Redesigning a minibinder against an MpsC domain protein

The target is the Na+-translocating membrane potential-generating system MpsC domain-containing protein from Bacillota.

Target sequence: MTHERMKVIKIVNELLSYFFMHHIVDVQIDVQYGKQHVVITIVGQIDQKPDDVDELYHLLNAERQVEYEDYYWSLLGEHRNHFELNLLGSLVDKGEVSYKDKHLTVKVYRARD

Starting binder sequence: MKRPTFIPIVVTLTVREDGSFTIRANVSPTETARAKELVLAVIEELLNNPSESRTVVIVEEGEEEVQ

Modelled complex:
């Protein structure tokens, strides 16, 4: 329980840092302790879809794409200066990213401890 | 000739019956690095202690020209 809470805090902190980096400053964070997963959803309003949202999506789901891992790690190693995103990917099992009606939604899943 | 203004930043924790919760925060009035740091710190504290719904008001001093 304590370890799970610490991980949830880290996940939220990294997601908020991503939102604040993109100047999304009106945010709503939902934390749902489900039977099998903790589900964390962050929503914020932004006028245009961030240009690195596809990178975020792939980072959140990297372990599910082991077949392409060498390619993605090569890209990250060459221009990667964003250690925060690397930490986030290691903390979550999968993620969903959507942009609709000027709202960016990031939902991430972590198996219960 | 500047007077200080107090720009409130409101962070609200809403706790549901099943122990799940929602945090709402808005820093858009000031959007300063300090305001972001204060909000992150408050959210972290709320995440550590999500026992009951509550509101935290962060008052950041701003400046406004008086003319």
């Amino acid at each position: 329980m304590t370890h799970e809470r610490m991980k949830v805090i880290k996940i939220v902190n990294e997601l908020l840092s991503y939102f604040f980096m993109h100047h999304i400053v009106d945010v709503q964070i939902d934390v749902q302790y489900g039977k099998q997963h903790v589900v964390i959803t962050i929503v914020g309003q932004i006028d245009q879809k961030p240009d690195d949202v596809d990178e975020l999506y792939h980072l959140l789901n990297a372990e599910r794409q082991v077949e392409y891992e060498d390619y993605y790690w090569s890209l990250l190693g060459e221009h990667r200066n964003h250690f925060e995103l690397n930490l986030l990917g290691s903390l979550v099992d999968k993620g969903e990213v959507s942009y609709k009606d000027k709202h960016l939604t990031v939902k991430v899943y972590r198996a219960r401890d | 000739m500047k007077r200080p203004t107090f720009i409130p930043i409101v962070v609200t924790l809403t706790v549901r019956e099943d122990g799940s919760f929602t945090i709402r925060a808005n820093v858009s009035p000031t959007e300063t690095a300090r305001a972001k740091e204060l909000v992150l710190a408050v959210i972290e504290e709320l995440l550590n202690n999500p026992s009951e719904s509550r509101t935290v008001v962060i008052v950041e001093e701003g400046e406004e020209e008086v003319q």

All structures and binding effects described here are computed rather than measured.

1. The starting binder is the first baseline, the design against which a change is judged. S20T changes a serine in its second strand that rests against target Q32. Introducing S20T is predicted to lower binding, so it is dropped. T20 still touches Q32, while distant contacts shift, with binder V27 and E31 both losing packing against target V25. The local contacts do not explain the decline.

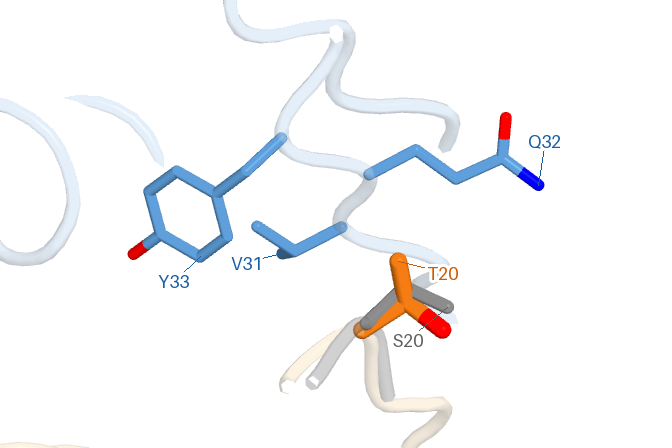
Binder S20T, with the old side chain in gray, the new one in orange, and target V31, Q32 and Y33 in blue. Each close-up shows one of several predicted models, with close polar atoms joined by dashes; the text counts only contacts that most of the models share.

2. F21R/A25S changes two residues in the second strand. Binder F21 packs against target V31 and pairs with it through backbone hydrogen bonding, while binder A25 pairs with target V27. Predicted affinity falls far below the baseline, and both changes are discarded. The binder can no longer be placed reliably on the target. Putting a charge where a phenyl ring meets valine is a plausible cause, but the two effects cannot be separated.

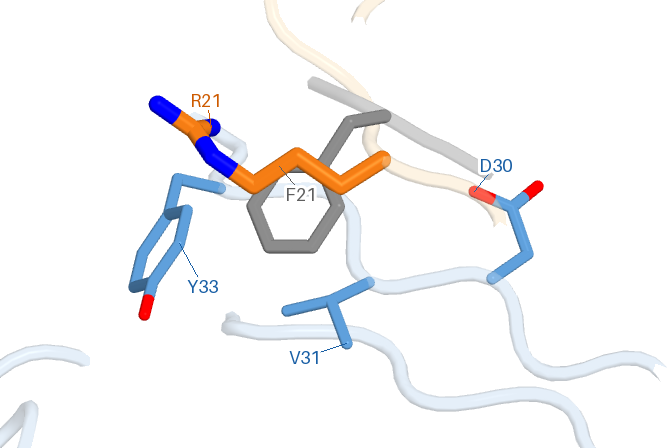
Binder F21R, shown with target D30, V31 and Y33.

3. E44Q removes the charge from a residue of the binder's helix that lies against target I9. With E44Q, the modelled hold on the target is essentially unchanged, and the baseline stays. Q44 only grazes target N13, L16 and F20. The negative charge here seems to contribute little.

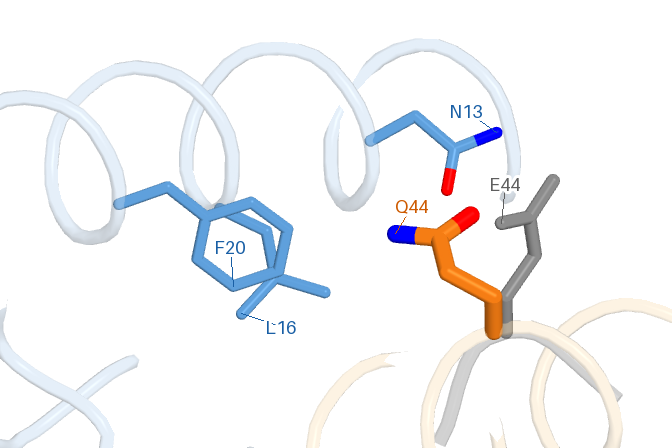
Binder E44Q with target N13, L16 and F20, the old binder overlaid on the new pose.

4. N26T/S53P changes a binder strand residue that touches target D26 and a loop residue with no lasting target contact. Computed binding goes up, and this becomes the baseline. T26 only brushes target V25 and D26, and P53 makes no stable contact. In the binder's helix, however, T32 and A35 now meet target F20, and K36 trades a hydrogen bond to that residue's backbone for one to target N13. Threonine favors strands and proline stiffens loops, so either may help seat the binder.

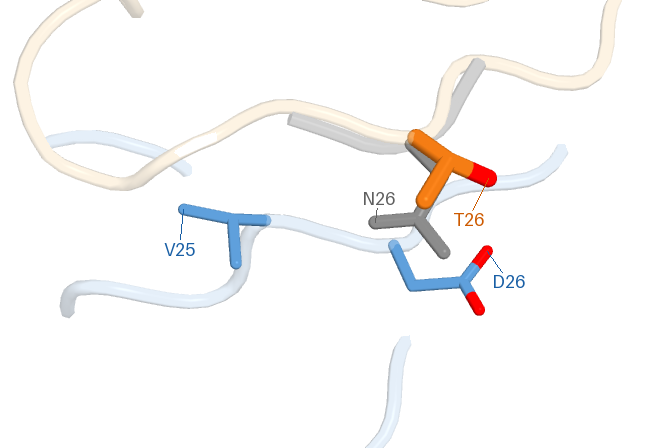
Binder N26T beside target V25 and D26.

5. I23W/I43L changes binder I23, which pairs with the backbone of target I29, and binder I43, which sits against target V12. The variant is predicted to be a far worse binder than the baseline and is set aside. Both contacts survive, and W23 adds packing against target L16 and I29, but binder R16 and D18 lose their hydrogen bonds to target Q32. The bulky tryptophan may wedge the surfaces apart, although leucine could share the blame.

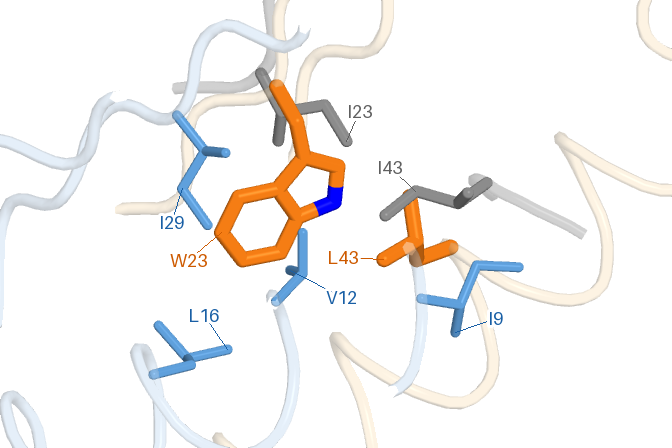
Binder I23W/I43L among target I9, V12, L16 and I29.

6. S20T returns on the current baseline, where binder S20 touches target Q32 and hydrogen-bonds to both it and the backbone of target Y33. S20T is expected to lose on binding, so serine stays. T20 keeps the packing but makes neither bond, and binder R16 and D18 also lose their bonds to Q32. Threonine retains a hydroxyl, but its extra methyl probably disturbs the geometry of this polar cluster.

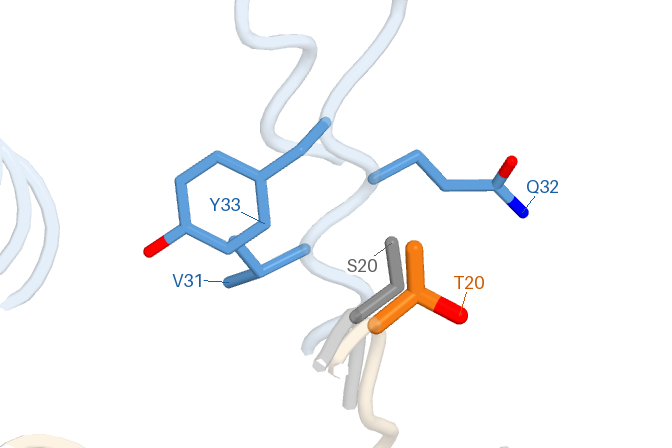
Binder S20T near target V31, Q32 and Y33.

7. M1N/E31N changes two binder loop residues, neither in consistent contact with the target. Introducing the pair is predicted to leave binding about where it is, and it is not carried forward. Neither asparagine engages the target, which suggests that these positions matter little to the interface.

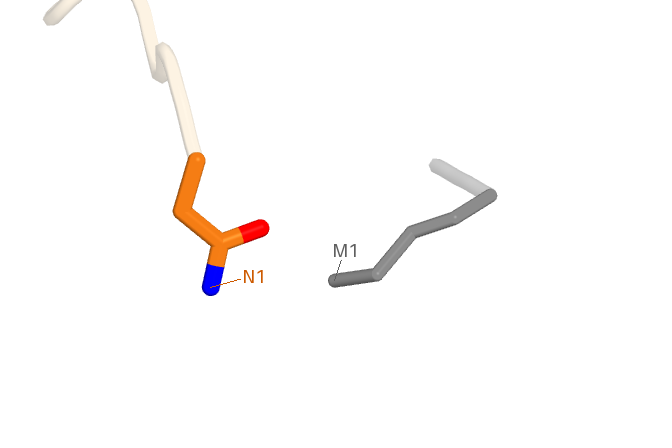
Binder M1N, the old binder overlaid on the new pose, with no target residue near enough to draw.

8. R16N/S20T pairs the threonine with a change in the binder's first strand. There R16 forms a salt bridge with target D30 and hydrogen-bonds to target Q32 and the V31 backbone; binder S20 bonds to target Q32 and Y33. Predicted affinity declines steeply, and the baseline stands. N16 holds none of arginine's contacts, and T20 merely touches Q32. Since S20T alone costs less, the short, neutral asparagine probably adds harm by failing to reach these partners.

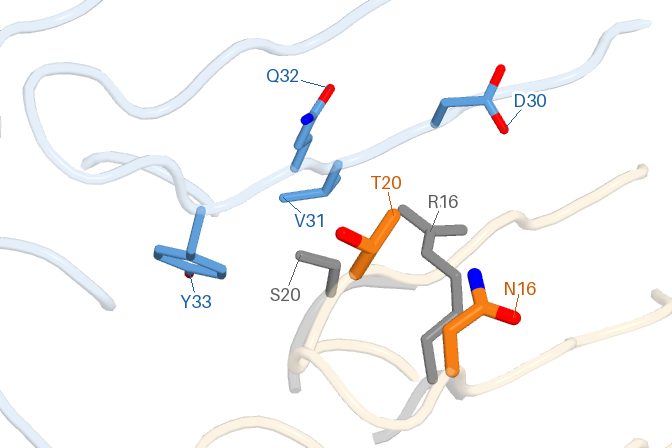
Binder R16N/S20T with target D30, V31, Q32 and Y33.

9. R16Y/F21L replaces the binder arginine linked to target D30, V31 and Q32, and the phenylalanine lying against target V31. The modelled hold loosens greatly, so neither change is kept. L21 preserves both backbone pairing and packing, but Y16 finds no stable partner, and binder D18 and S20 lose their bonds to Q32. Losing arginine's charge and hydrogen bonds is the likelier cause, though leucine is not tested alone.

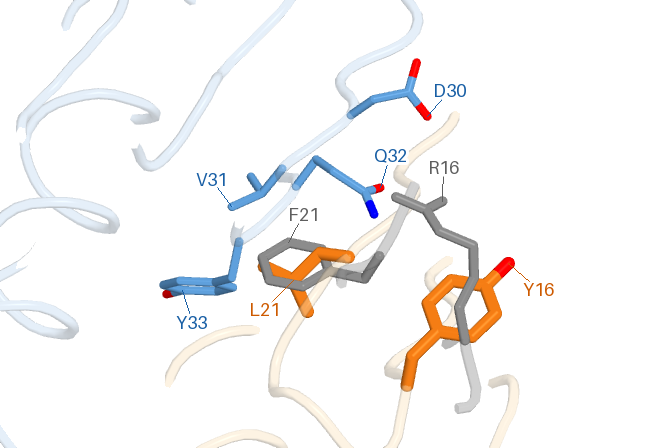
Binder R16Y/F21L with target D30, V31, Q32 and Y33.

10. F21T/N48E changes the binder ring that meets target V31 and a helix residue that only skims target M1. Computed binding is sharply down, and the pair is dropped. T21 keeps the backbone pairing but loses the packing, E48 has no lasting contact, and binder R16 and D18 release target Q32. Threonine is probably too small and polar to cover V31, although the new glutamate may also contribute.

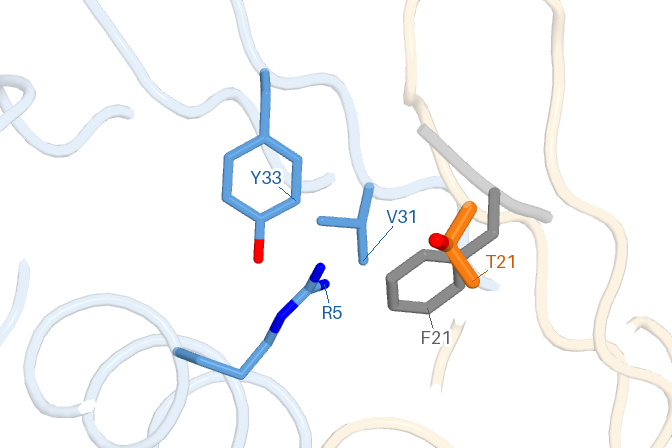
Binder F21T, shown with target R5, V31 and Y33.

11. T22Y/T32I changes binder T22, which touches target Q28 and hydrogen-bonds to target D30, and binder T32, which rests on target F20. The variant is predicted to bind less well than the baseline and is discarded. Y22 bonds to Q28 instead of D30 while packing against both, and I32 additionally reaches target H23 and V25. Yet binder R16 and D18 lose their bonds to target Q32, a cost that may outweigh the added packing.

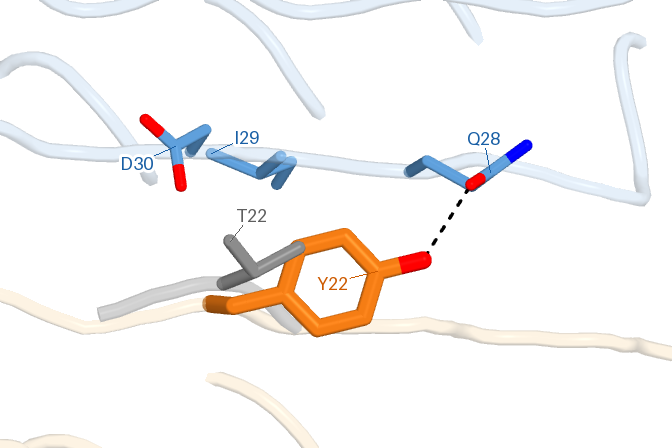
Binder T22Y beside target Q28, I29 and D30.

12. E52P changes a binder loop residue that has no regular contact with the target. It is expected to win on binding and becomes the baseline. P52 does not engage the target either, so contacts do not explain the gain. Proline restricts backbone motion, and a second one beside binder P53 may steady the loop.

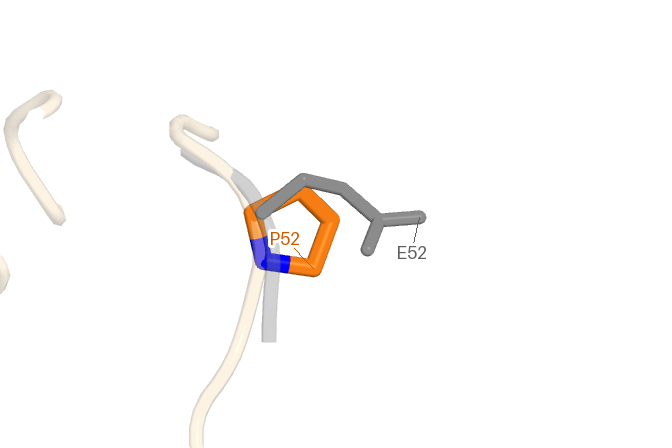
Binder E52P, with no target residue close enough to show.

13. S28D/L46Q changes one loop and one helix residue of the binder, neither with a stable target partner. Introducing them is predicted to raise binding, and both join the baseline. The new residues also lack steady contacts, but binder L47 now reaches target V8. More polar side chains may suit these positions and subtly adjust the helix, though neither change can be credited alone.

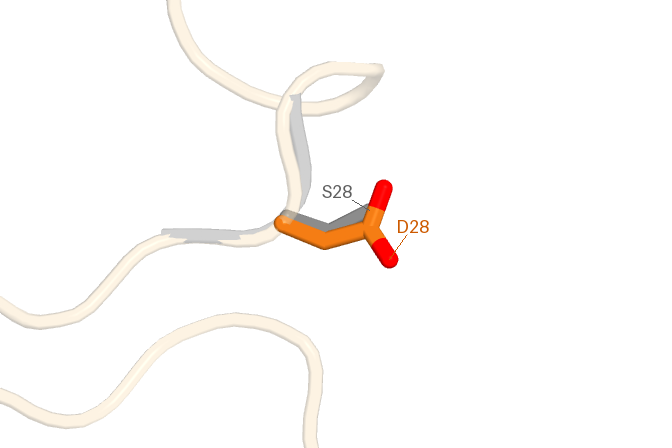
Binder S28D, with no target residue within drawing distance.

14. P8A/L47M changes a proline in the binder's first strand, with no lasting target contact, and a helix leucine lying against target R5, V8 and I9. Predicted affinity improves, and both are carried forward. A8 stays out of the interface and M47 keeps leucine's partners, while binder T26 and I43 gain packing against target D26 and I9, respectively. Flexible methionine may fit better, or removing proline may regularize the strand.

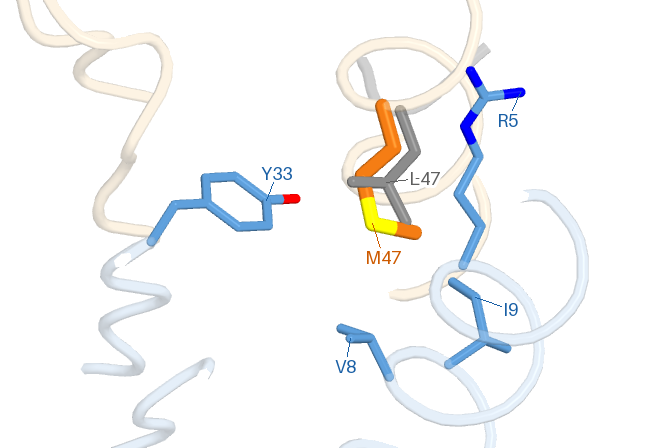
Binder L47M among target R5, V8, I9 and Y33.

15. N48Q lengthens a binder helix residue that hydrogen-bonds to target R5. The modelled hold is much the same, so asparagine remains. Q48 leans against R5 without the bond, and binder M47 loses touch with target I9. That hydrogen bond appears to be dispensable.

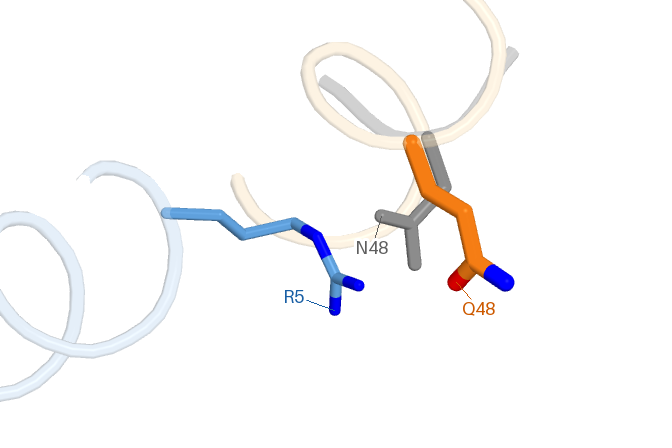
Binder N48Q beside target R5.

16. A25R changes the binder strand alanine that pairs with the backbone of target V27. Computed binding drops far below the baseline, and alanine stays. R25 keeps the pairing and touches target V25, but binder R24 loses its salt bridge to target D26, binder T26 its hydrogen bond to the same residue, and binder V27 its contact with target F20. The long, charged side chain probably crowds this end of the interface.

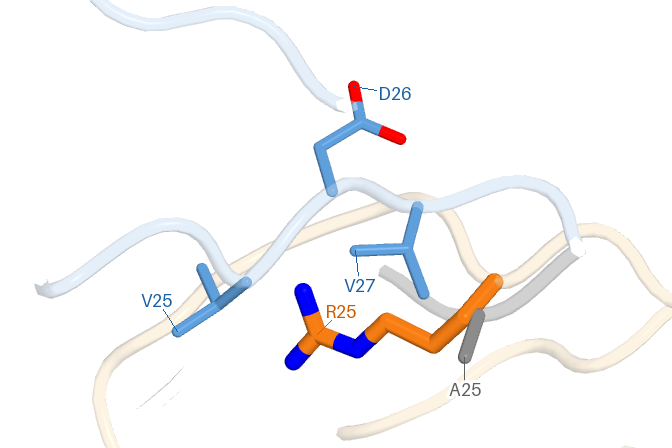
Binder A25R with target V25, D26 and V27.

17. D18H/K36I changes binder loop residue D18, which hydrogen-bonds to target Q32, and binder helix residue K36, which bonds to target N13 and S17 and lies against N13 and L16. The variant is predicted to bind about as well as the baseline and is not adopted. H18 only grazes target Y33, while I36 packs against target L16 and F20. Hydrophobic contact may make up for the lost hydrogen bonds.

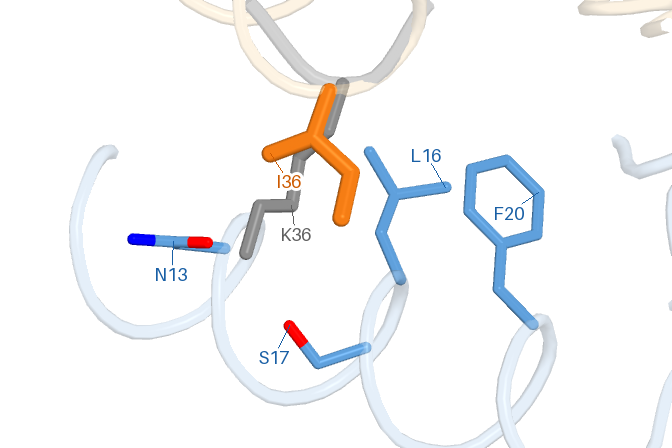
Binder K36I with target N13, L16, S17 and F20.

18. A35L/M47I changes two binder helix residues: A35 touches target F20, and M47 touches target R5, V8 and I9. The pair is expected to lose heavily on binding and is dropped. L35 still meets F20, but binder I47 and I43 both lose contact with I9. The larger leucine may displace the helix, or branched isoleucine may lack methionine's reach; this step cannot tell which.

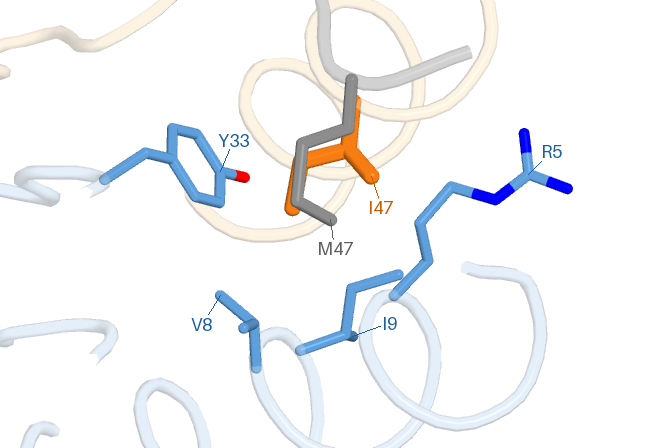
Binder M47I among target R5, V8, I9 and Y33.

The best design is the baseline reached in step 14. It carries P8A/N26T/S28D/L46Q/L47M/E52P/S53P and is predicted to bind far better than the starting binder, with a confidently modelled interface.

Final binder sequence: MKRPTFIAIVVTLTVREDGSFTIRATVDPTETARAKELVLAVIEEQMNNPSPPRTVVIVEEGEEEVQ

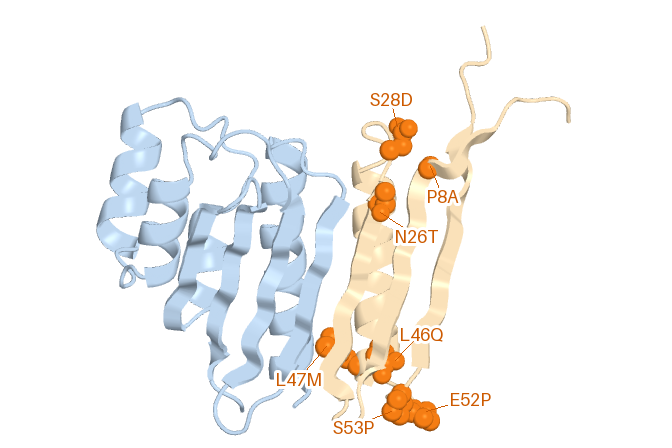
The final complex, with the target in pale blue, the binder in pale orange, and side chains that differ from the start as orange spheres.

The predictions favor a binder whose second strand pairs with the target from V25 to V31, using the backbones of binder F21, I23, A25 and V27. They favor a large hydrophobic side chain at binder position 21, a moderate one at 23 and a small one at 25, although the evidence for 21 and 23 comes from paired changes. Polar contacts secure this strand. Binder R16 supplies a long, positive partner for target D30, and S20 a small hydroxyl for target Q32 and the Y33 backbone. Binder T22 also bonds to target D30, while binder R24 and T26 hold target D26.

The binder's helix covers the target's helix with mostly nonpolar side chains. Small T32 and A35 meet target F20, V39 meets target L16, and L40, I43 and M47 cover the patch around target V8, I9 and V12. Binder positions 36, 44 and 48 appear more tolerant. Every predicted gain includes a change without steady target contact, so proline at binder position 52, and possibly proline at 53 and polar residues at 28 and 46, are worth keeping.

The predictions disfavor threonine at binder position 20, arginine at 25, and the variants that replace R16 or F21. They also advise caution with added bulk at binder positions 22, 23 and 35, because variants that gain packing can still fare worse while losing hydrogen bonds to target Q32 or D26.